A nanobody against a bacterial AgmX/PglI C-terminal domain-containing protein

Target, an AgmX/PglI C-terminal domain-containing protein: MNKLLLVVAFATSACAGGPKRDIRGEIGVKLASAQTPIQACFQNSLYTNRKLRGMYVMQMAVNADTGEFGEINLRRDEPQDPVLRFCVISVLAKLKLDKPPGKRVELESVPIKFDWSNP

Starting nanobody, numbered sequentially along the chain: EVQLVESGGGQVETGGSLRLSCQASGSTFYDYNVAWFRQRPGKEREFVATIIDHRNYTTYGSSVKGRFTISRDNAKSTVYLQMNSLKPEDTAVYYCYALDDAPHSWGQGTQVTVSS

The two are predicted to dock like this:
């Protein structure tokens, strides 16, 4: 076994097919892009409901053929503000992967924490 | 500013159907995300259904899924809630709400009463 040749071949093991697509990483990037508009949902609701507290835990799925985020439900709704919930669902439902994942991806537990400190 | 008018409420027997309408005015109505909410007697306002304007994405509260259908006619600036297989538990004041770049006020609501 040639260690130096194996290290080079091992480091370029992707030469056979290239790197696999990181679909969950792409989903993470899209969810991260939603942080600012979701925080804006919370800030707007604070003007009318100063008792808003807590977090959401969301369920959703990414469509196999379109890459669109959908099937959005709340596993946990601590703020219990239906306008806030509508705003957050609206932001998440507009998310879409740049390329379809080819397979439906379930997201069973996506925590959304609100920063109640004044930004 | 969006102005919302709910209509189509009324009294109906269990198992019956009603179609609610939410008519909105504004320069960009089809850009709005629209939701139906309801307030049952003695309960807090709860989510019923929503439609996202650019993709017709819809989602429903678990208690109405399979029985209620939200839809949109952008030419008429109107969102509909078709309510089938109505139950006494569906008795409530129904409100529509539209969200764009800024919060909007609720409509006045329309009463739905489902008798046994």
């Amino acid at each position: 076994m040639n260690k130096l040749l194996l290290v080079v071949a091992f480091a370029t093991s992707a030469c056979a097919g290239g790197p696999k697509r990181d679909i969950r990483g792409e989903i993470g990037v899209k969810l991260a892009s939603a942080q600012t508009p979701i925080q804006a949902c919370f800030q707007n609701s604070l003007y009318t409901n100063r008792k808003l507290r807590g977090m959401y835990v969301m369920q959703m799925a990414v469509n196999a053929d379109t890459g669109e985020f959908g099937e959005i439900n709340l596993r946990r709704d601590e703020p219990q503000d239906p306008v806030l919930r509508f705003c957050v669902i609206s932001v998440l439902a507009k998310l879409k992967l740049d390329k379809p994942p080819g397979k439906r991806v379930e997201l069973e537990s996506v925590p959304i924490k609100f920063d109640w400190s004044n930004p | 500013e969006v102005q919302l008018v709910e209509s189509g409420g009324g009294q109906v027997e269990t198992g019956g159907s009603l179609r609610l309408s939410c008519q909105a005015s504004g320069s960009t109505f089809y850009d709005y995300n629209v939701a139906w909410f309801r307030q049952r007697p003695g309960k807090e306002r709860e989510f019923v259904a929503t439609i996202i304007d650019h993709r017709n994405y819809t989602t429903y509260g678990s208690s109405v899924k399979g029985r209620f259908t939200i839809s949109r006619d952008n030419a008429k600036s109107t969102v509909y809630l078709q309510m089938n297989s109505l139950k006494p538990e569906d008795t409530a004041v129904y409100y529509c709400y539209a969200l764009d770049d800024a919060p909007h006020s609720w409509g006045q609501g329309t009463q739905v009463t489902v008798s046994s």

All structures here were modelled, and every effect on binding is a prediction, not a measurement.

1. The first mutant made two replacements, R55M and L99R, in the starting nanobody, which served as the template. R55 in CDR2 had formed a salt bridge with target E68 and a hydrogen bond to the backbone of target A93, while L99 in CDR3 lay against target F86 and C87. This variant was predicted to bind less strongly and was dropped. It could not be placed reliably on the target. Removing a charge from a polar site and adding one to a hydrophobic site could each have been responsible.

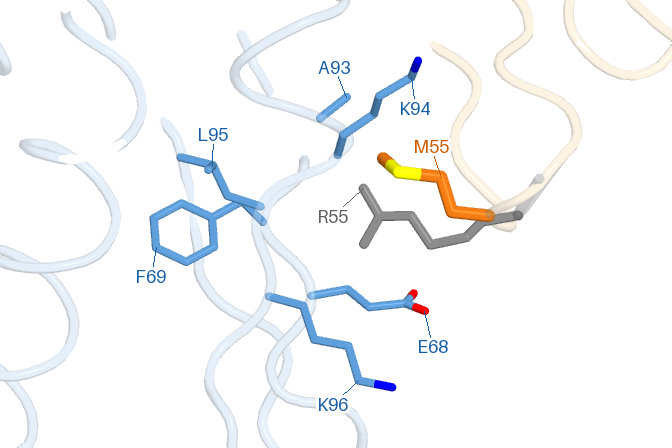
R55M near target E68 and A93, with the mutant laid onto the template's pose; the old side chain is gray, the new one orange and target residues blue. These views use one predicted model apiece and draw its polar contacts as dashes; a bond that most other predictions lack is treated as absent in the text.

2. The next mutant combined N33F and R55Y. N33 in CDR1 had touched target F86 and hydrogen-bonded to target S90, and R55 had engaged target E68 and A93. The binder was expected to bind less avidly than the template, which was kept. Again no dependable pose emerged. Two polar side chains had become aromatic rings, so lost hydrogen bonds, the lost charge and crowding were all plausible causes.

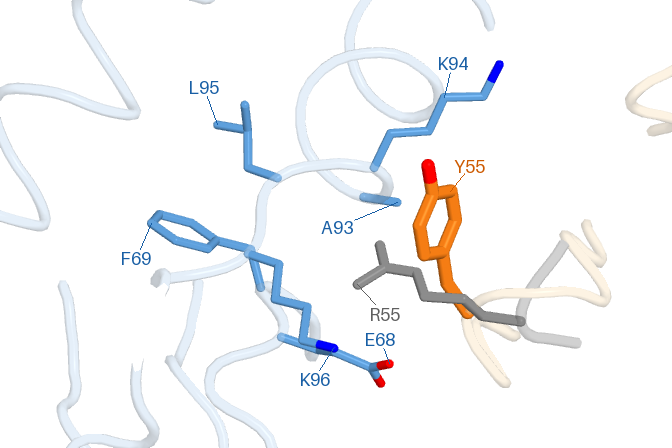
R55Y near target E68, F69 and A93, with the mutant laid onto the template's pose.

3. V34I added a methylene group to a CDR1 residue that only grazed target F86. Applied alone, it yielded a binder predicted to be roughly equivalent to the template, and it was not adopted. Isoleucine brushed F86 just as lightly, so the extra carbon apparently found no more target surface to cover.

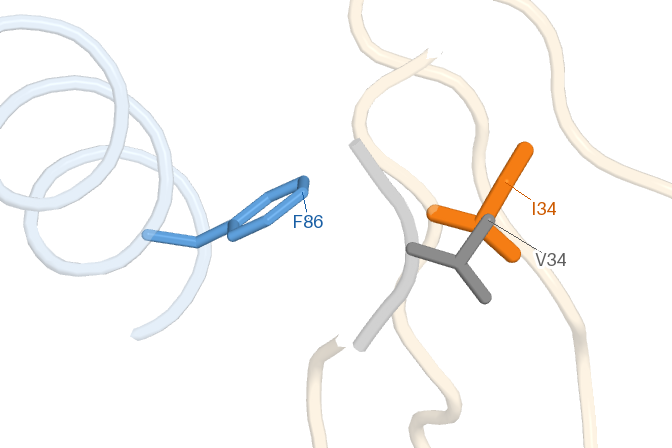
V34I beside target F86.

4. N33D was paired with L99A. N33 had contacted target F86 and S90, and L99 had covered target F86 and C87. The variant was predicted to bind better and became the template. D33 gave up the hydrogen bond to S90 but stayed against F86 and formed a salt bridge with target K94. A99 kept F86 and lost C87, while binder I52 gained a contact with target I89. A carboxylate of nearly the same shape as asparagine, placed beside a lysine, was the likeliest source of the gain, although neither replacement was tested alone.

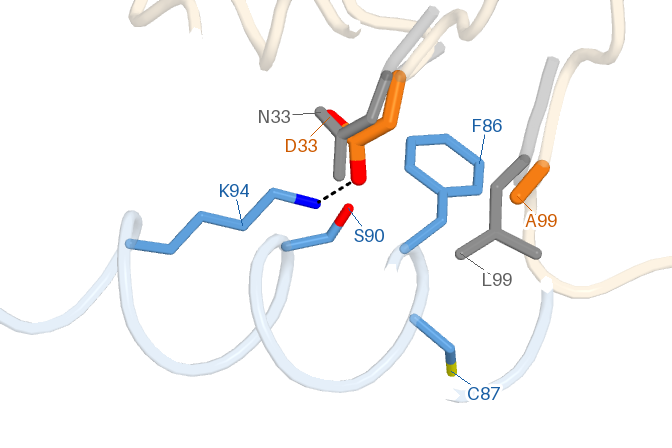
N33D and L99A with target F86, C87, S90 and K94.

5. T59I and Y97V came next. T59 in CDR2 had sat at the fringe of target I72 and I89, and Y97, at the base of CDR3, had rested on target V83 and F86. Introducing the pair lowered the predicted affinity, so the template stood. I59 came no closer to either isoleucine, and V97 reached only F86. The nanobody also shifted, breaking the contacts of its I52 with target I89 and its D53 with target K94. Valine was probably too short to stand in for the tyrosine ring, though T59I may have contributed.

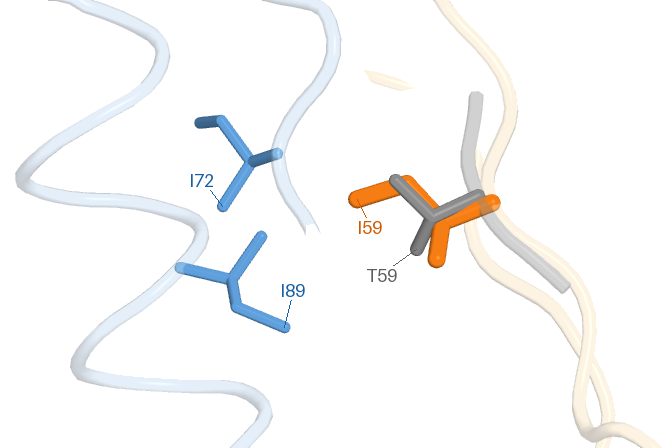
T59I beside target I72 and I89.

6. A99L restored the original leucine, and H104R changed a second CDR3 residue. A99 had touched only target F86, and H104 had no steady partner on the target. The modelled complex held together more tightly than the template's, and both replacements were carried forward. L99 again spanned target F86 and C87, whereas R104 made no lasting contact. The longer hydrophobic side chain had probably refilled the space left by alanine, but an indirect effect of the arginine could not be excluded.

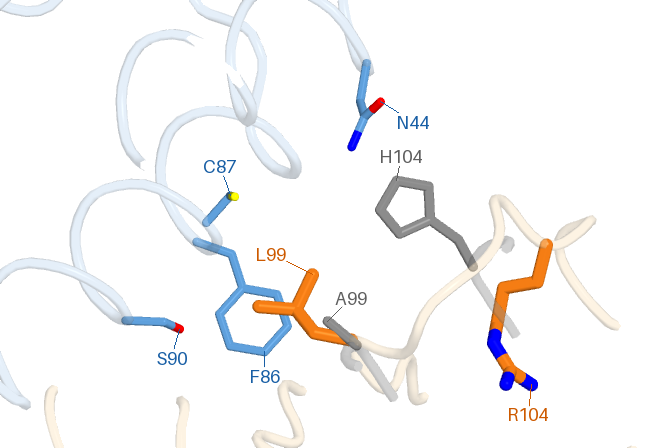
A99L and H104R with target N44, F86, C87 and S90.

7. I52V was combined with A102D. I52 in CDR2 had lain along the target helix at I89, S90, A93 and K94, while A102 in CDR3 had no regular contact. This variant was predicted to bind about as strongly as the template and was not retained. V52 lost I89 but kept the other partners, and D102 stayed clear of the target. A slightly smaller side chain with the same beta branching seemed to preserve the packing that mattered.

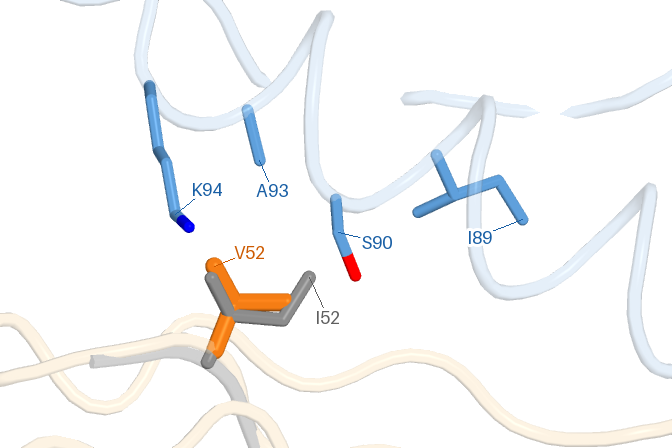
I52V against target I89, S90, A93 and K94.

8. D33F and I52L altered two residues that shared target K94. D33 had paired with its charge and touched target F86, and I52 had run along the helix from target I89 to K94. The binder was expected to bind far less avidly than the template and was discarded. The model offered no trustworthy pose. Phenylalanine could not form the salt bridge, and leucine moved the branch point of a closely packed side chain, so either may have disrupted the fit.

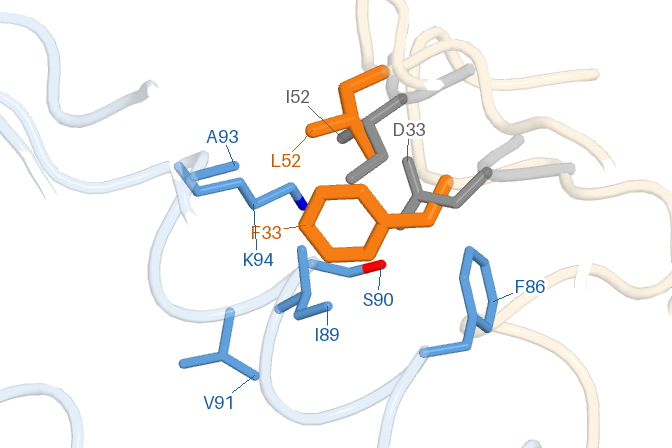
D33F and I52L with target F86, I89, S90, A93 and K94.

9. D33E lengthened the partner of target K94, and Y57F removed a hydroxyl in CDR2. Y57 had nestled against target G70, I72 and A93 and hydrogen-bonded to the backbone of target E71 and I72. Together they yielded a much looser binder in the prediction, and the template was unchanged. The mutant had no well-defined position on the target. Conservative as both replacements looked, glutamate may have been too long for its site, and phenylalanine lacked the group that presumably anchored the ring to the target backbone.

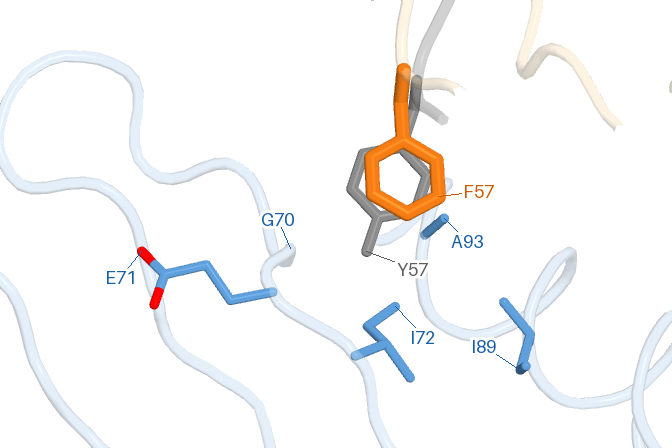
Y57F beside target G70, E71, I72, I89 and A93.

10. V34I returned, now with T28G, also in CDR1. T28 had made no steady target contact, and V34 had only skimmed target F86. The variant was predicted to bind better and became the template. Neither position gained a contact. The changes appeared in CDR3, where D101 made a backbone hydrogen bond with target N44 and P103 settled against the same residue. Since V34I alone had been neutral on an earlier template, the glycine or the combination may have let the loops rearrange, but the local contacts did not explain the gain.

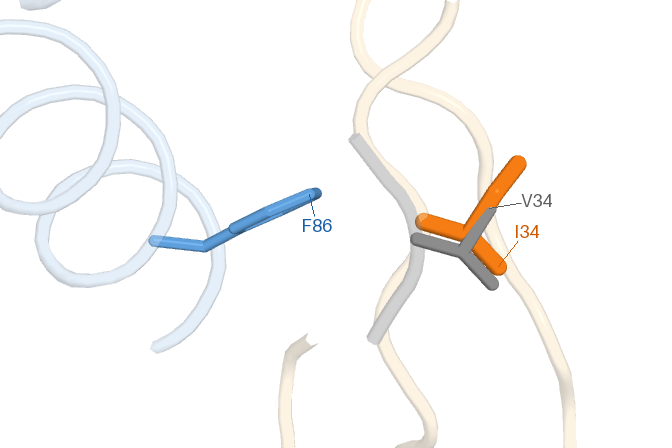
V34I next to target F86.

11. D53S replaced a CDR2 aspartate that had leaned against target K94. Introducing it raised the predicted affinity, and it was carried forward. S53 touched K94 only faintly, so the benefit did not come from added contact. The aspartate had not formed a salt bridge with that lysine, which already had binder D33 as a partner. A small neutral side chain may have spared the cost of holding a second carboxylate near the interface.

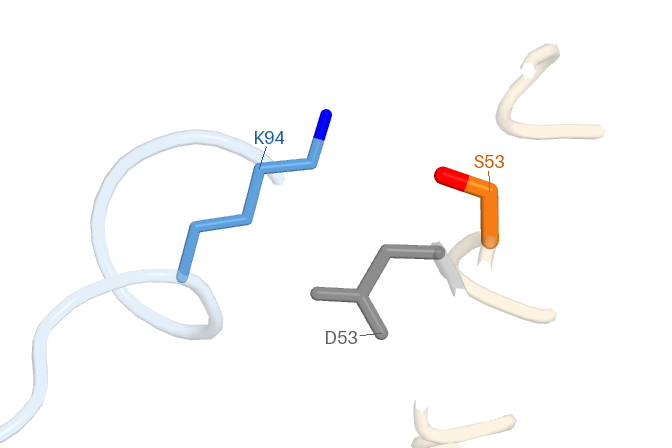
D53S beside target K94.

12. A102D was then tried alone. In this template, A102 lay just within reach of target N44. The modelled complex was less tight than the template's, and the replacement was rejected. D102 found no stable partner, and its neighbours let go as well: binder D101 lost its hydrogen bond to N44, and binder P103 left target N44 and T48. Aspartate had been tolerated in mutant 7, before CDR3 engaged N44, which suggested that it became a liability only once the loop lay against the target.

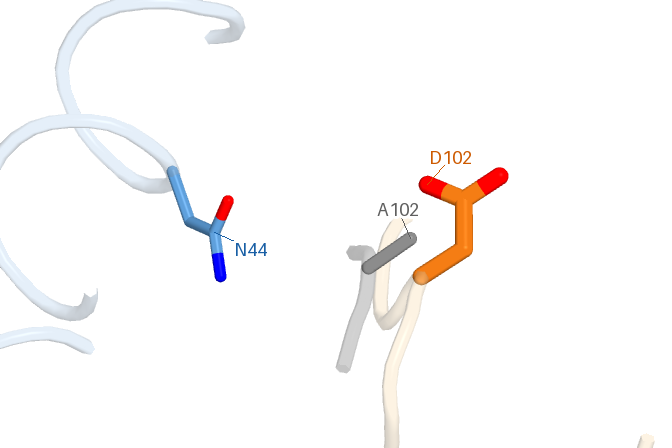
A102D near target N44.

13. Y30H was tested together with A102D. Y30 in CDR1 had no persistent target contact, and A102 had grazed target N44. This variant was predicted to bind less strongly, and the template was kept. Neither new side chain engaged the target, and binder D101 and P103 lost the same contacts as in mutant 12. A102D was enough to account for that pattern, and the histidine gave no sign of compensating.

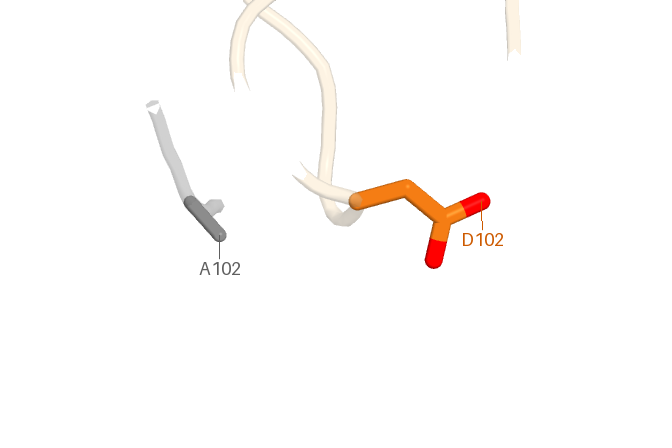
A102D, with the template laid onto the mutant's pose and no target residue near enough to be drawn.

14. Y97I and D101L both fell in CDR3. Y97 had covered target V83 and F86, and D101 had made the backbone hydrogen bond with target N44. The binder was expected to bind less avidly than the template and was set aside. I97 lost V83 and scarcely reached F86, L101 had no steady contact, and binder P103 came away from target N44 and T48. As with valine in mutant 5, a branched aliphatic residue seemed unable to span the patch under the tyrosine, although the release of the loop may also have counted.

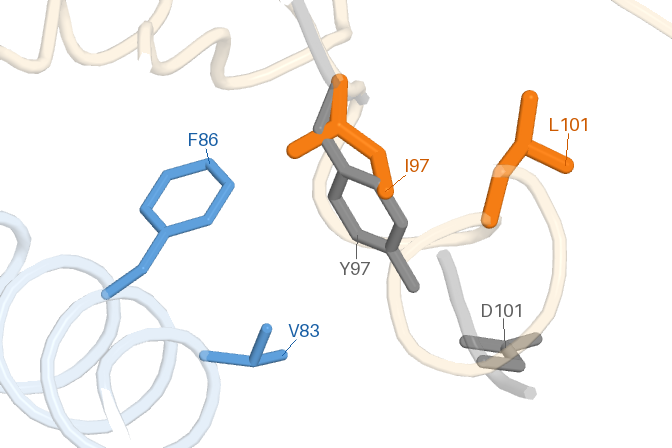
Y97I and D101L, with target V83 and F86.

15. D33Y and L99I changed two residues in contact with target F86. D33 had also held the salt bridge to target K94, and L99 had also touched target C87. Applied together, they yielded a binder predicted to be far looser, and neither was kept. No reliable binding mode was found. Tyrosine removed the charge and added bulk, as phenylalanine had done in mutant 8, while isoleucine's branch near the backbone may have suited the site less well than leucine's shape.

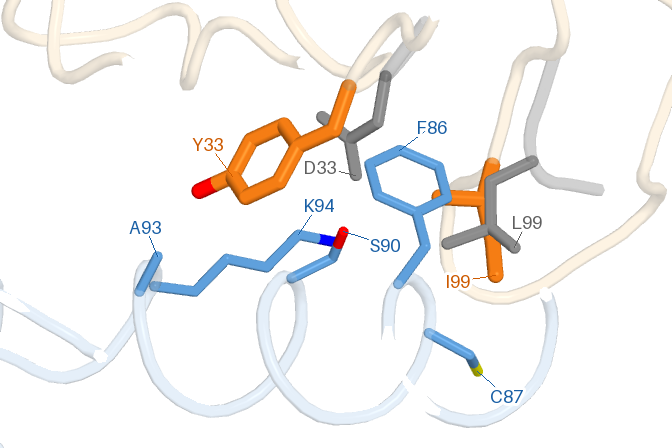
D33Y and L99I with target F86, C87, S90, A93 and K94.

16. D33L was paired with Y97W. D33 had contacted target F86 and K94, and Y97 had lain over target V83 and F86. The variant was predicted to bind much worse, so the template remained. Its placement on the target was uncertain. Leucine resembles aspartate in outline but cannot pair with a lysine, and tryptophan may have overfilled the space beside V83. The two effects could not be separated.

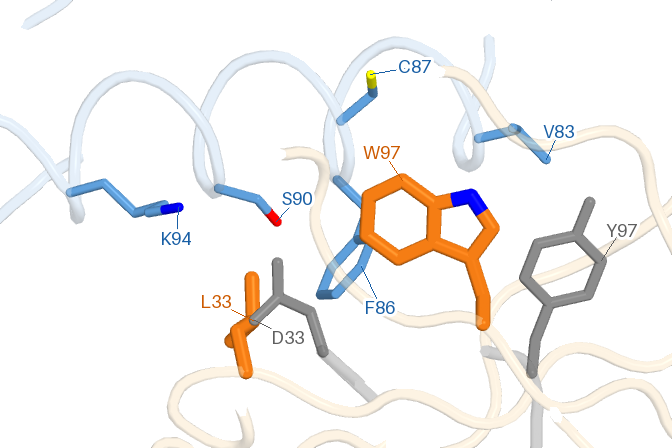
D33L and Y97W with target V83, F86, C87, S90 and K94.

17. T50I was combined with D101N. T50 in CDR2 had touched target F86, and D101 had held the backbone hydrogen bond with target N44. Introducing both left the predicted affinity about the same, and they were not adopted. I50 kept F86 and also reached target I89, but N101 lost N44, and binder P103 slipped off target N44 and T48. Extra hydrophobic packing at position 50 may have offset the loss in CDR3, or those loop contacts may have been worth relatively little.

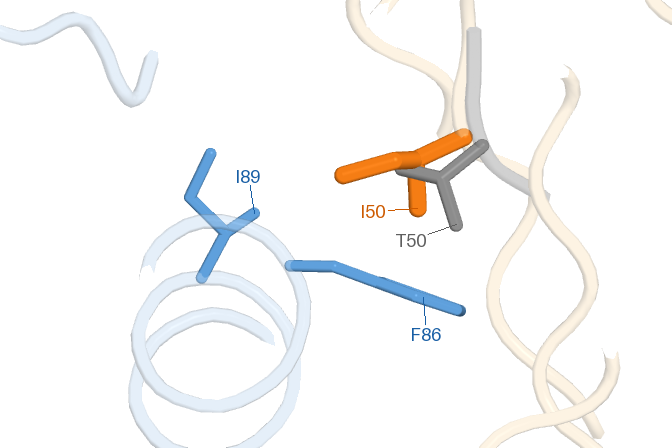
T50I with target F86 and I89.

18. I52L was tried with P103D. I52 had been in contact with target S90, A93 and K94, and P103 with target N44 and T48. The modelled complex was far less tight than the template's, and the mutant was dropped. L52 retained only S90, D103 had no steady contact, and binder D101 lost its hydrogen bond, although binder R104 now lay against N44. Leucine seemed to follow the helix surface less well than isoleucine or valine, and giving up proline probably loosened CDR3, so both may have contributed.

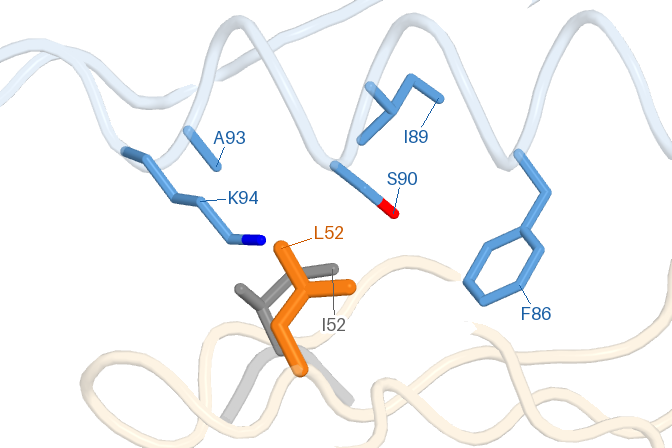
I52L against target F86, I89, S90, A93 and K94.

19. R55N and T59F both fell in CDR2. In this template R55 had rested against target E68 and hydrogen-bonded to the backbone of target F69 and A93, while T59 touched target I89. This variant was predicted to bind less strongly, and the template was kept. N55 held only the bond to A93, whereas F59 contacted both target I72 and I89. The added aromatic contact apparently did not make up for the lost reach and charge of arginine, though the phenylalanine may have carried a cost of its own.

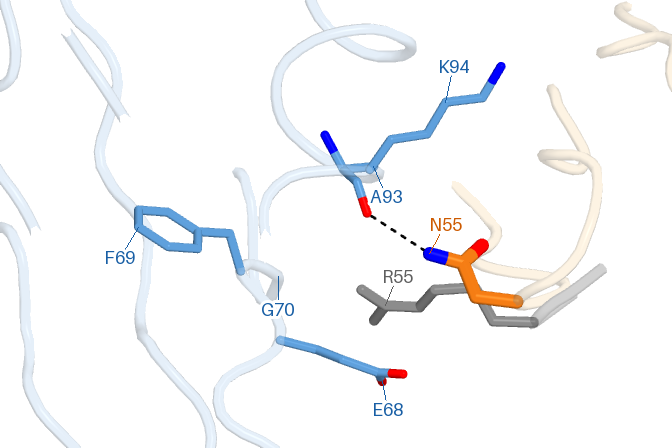
R55N with target E68, F69, G70, A93 and K94.

The best design overall was mutant 11, which carried T28G, N33D, V34I, D53S and H104R relative to the start. It was predicted to bind far better than the starting nanobody, and its interface was modelled with confidence.

Its sequence: EVQLVESGGGQVETGGSLRLSCQASGSGFYDYDIAWFRQRPGKEREFVATIISHRNYTTYGSSVKGRFTISRDNAKSTVYLQMNSLKPEDTAVYYCYALDDAPRSWGQGTQVTVSS

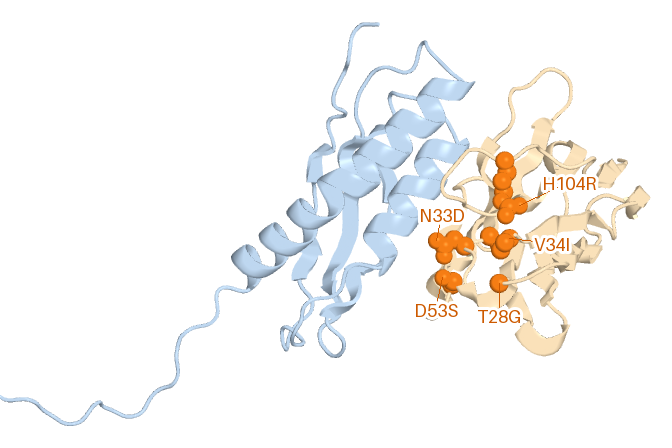
The whole final complex, with the target pale blue, the nanobody pale orange and the side chains that differ from the start shown as orange spheres.

Taken together, the predictions favored a binder that enclosed F86 on the target helix running from P82 to K94. Binder D33, A35, F37, F47, T50, Y97 and L99 surrounded that ring, with framework F37, F47 and W106 covering target P82, V83 and R85. Tyrosine was preferred at position 97, where it spanned target V83 and F86, and leucine at 99, where it reached target C87. Farther along the helix, the models favored a beta-branched residue at 52 against target S90, A93 and K94, a short acid at 33 to pair with K94, and serine over a second acid at 53.

At the edges, the favored binder used R55 to reach target E68 and the backbone of F69 and A93, and Y57 to hydrogen-bond to the backbone of target E71 and I72. T59 touched target I89, and a CDR3 tip of D101, A102 and P103 lay against target N44 and T48.

The predictions argued against aromatic, hydrophobic or longer side chains at binder position 33, leucine at 52, replacing R55, Y57 or Y97, and aspartate at 102 or 103 once CDR3 had reached the target. Of these warnings, only the one for A102D rested on a single replacement. The others came from double mutants, in which the partner replacement may have shared the blame.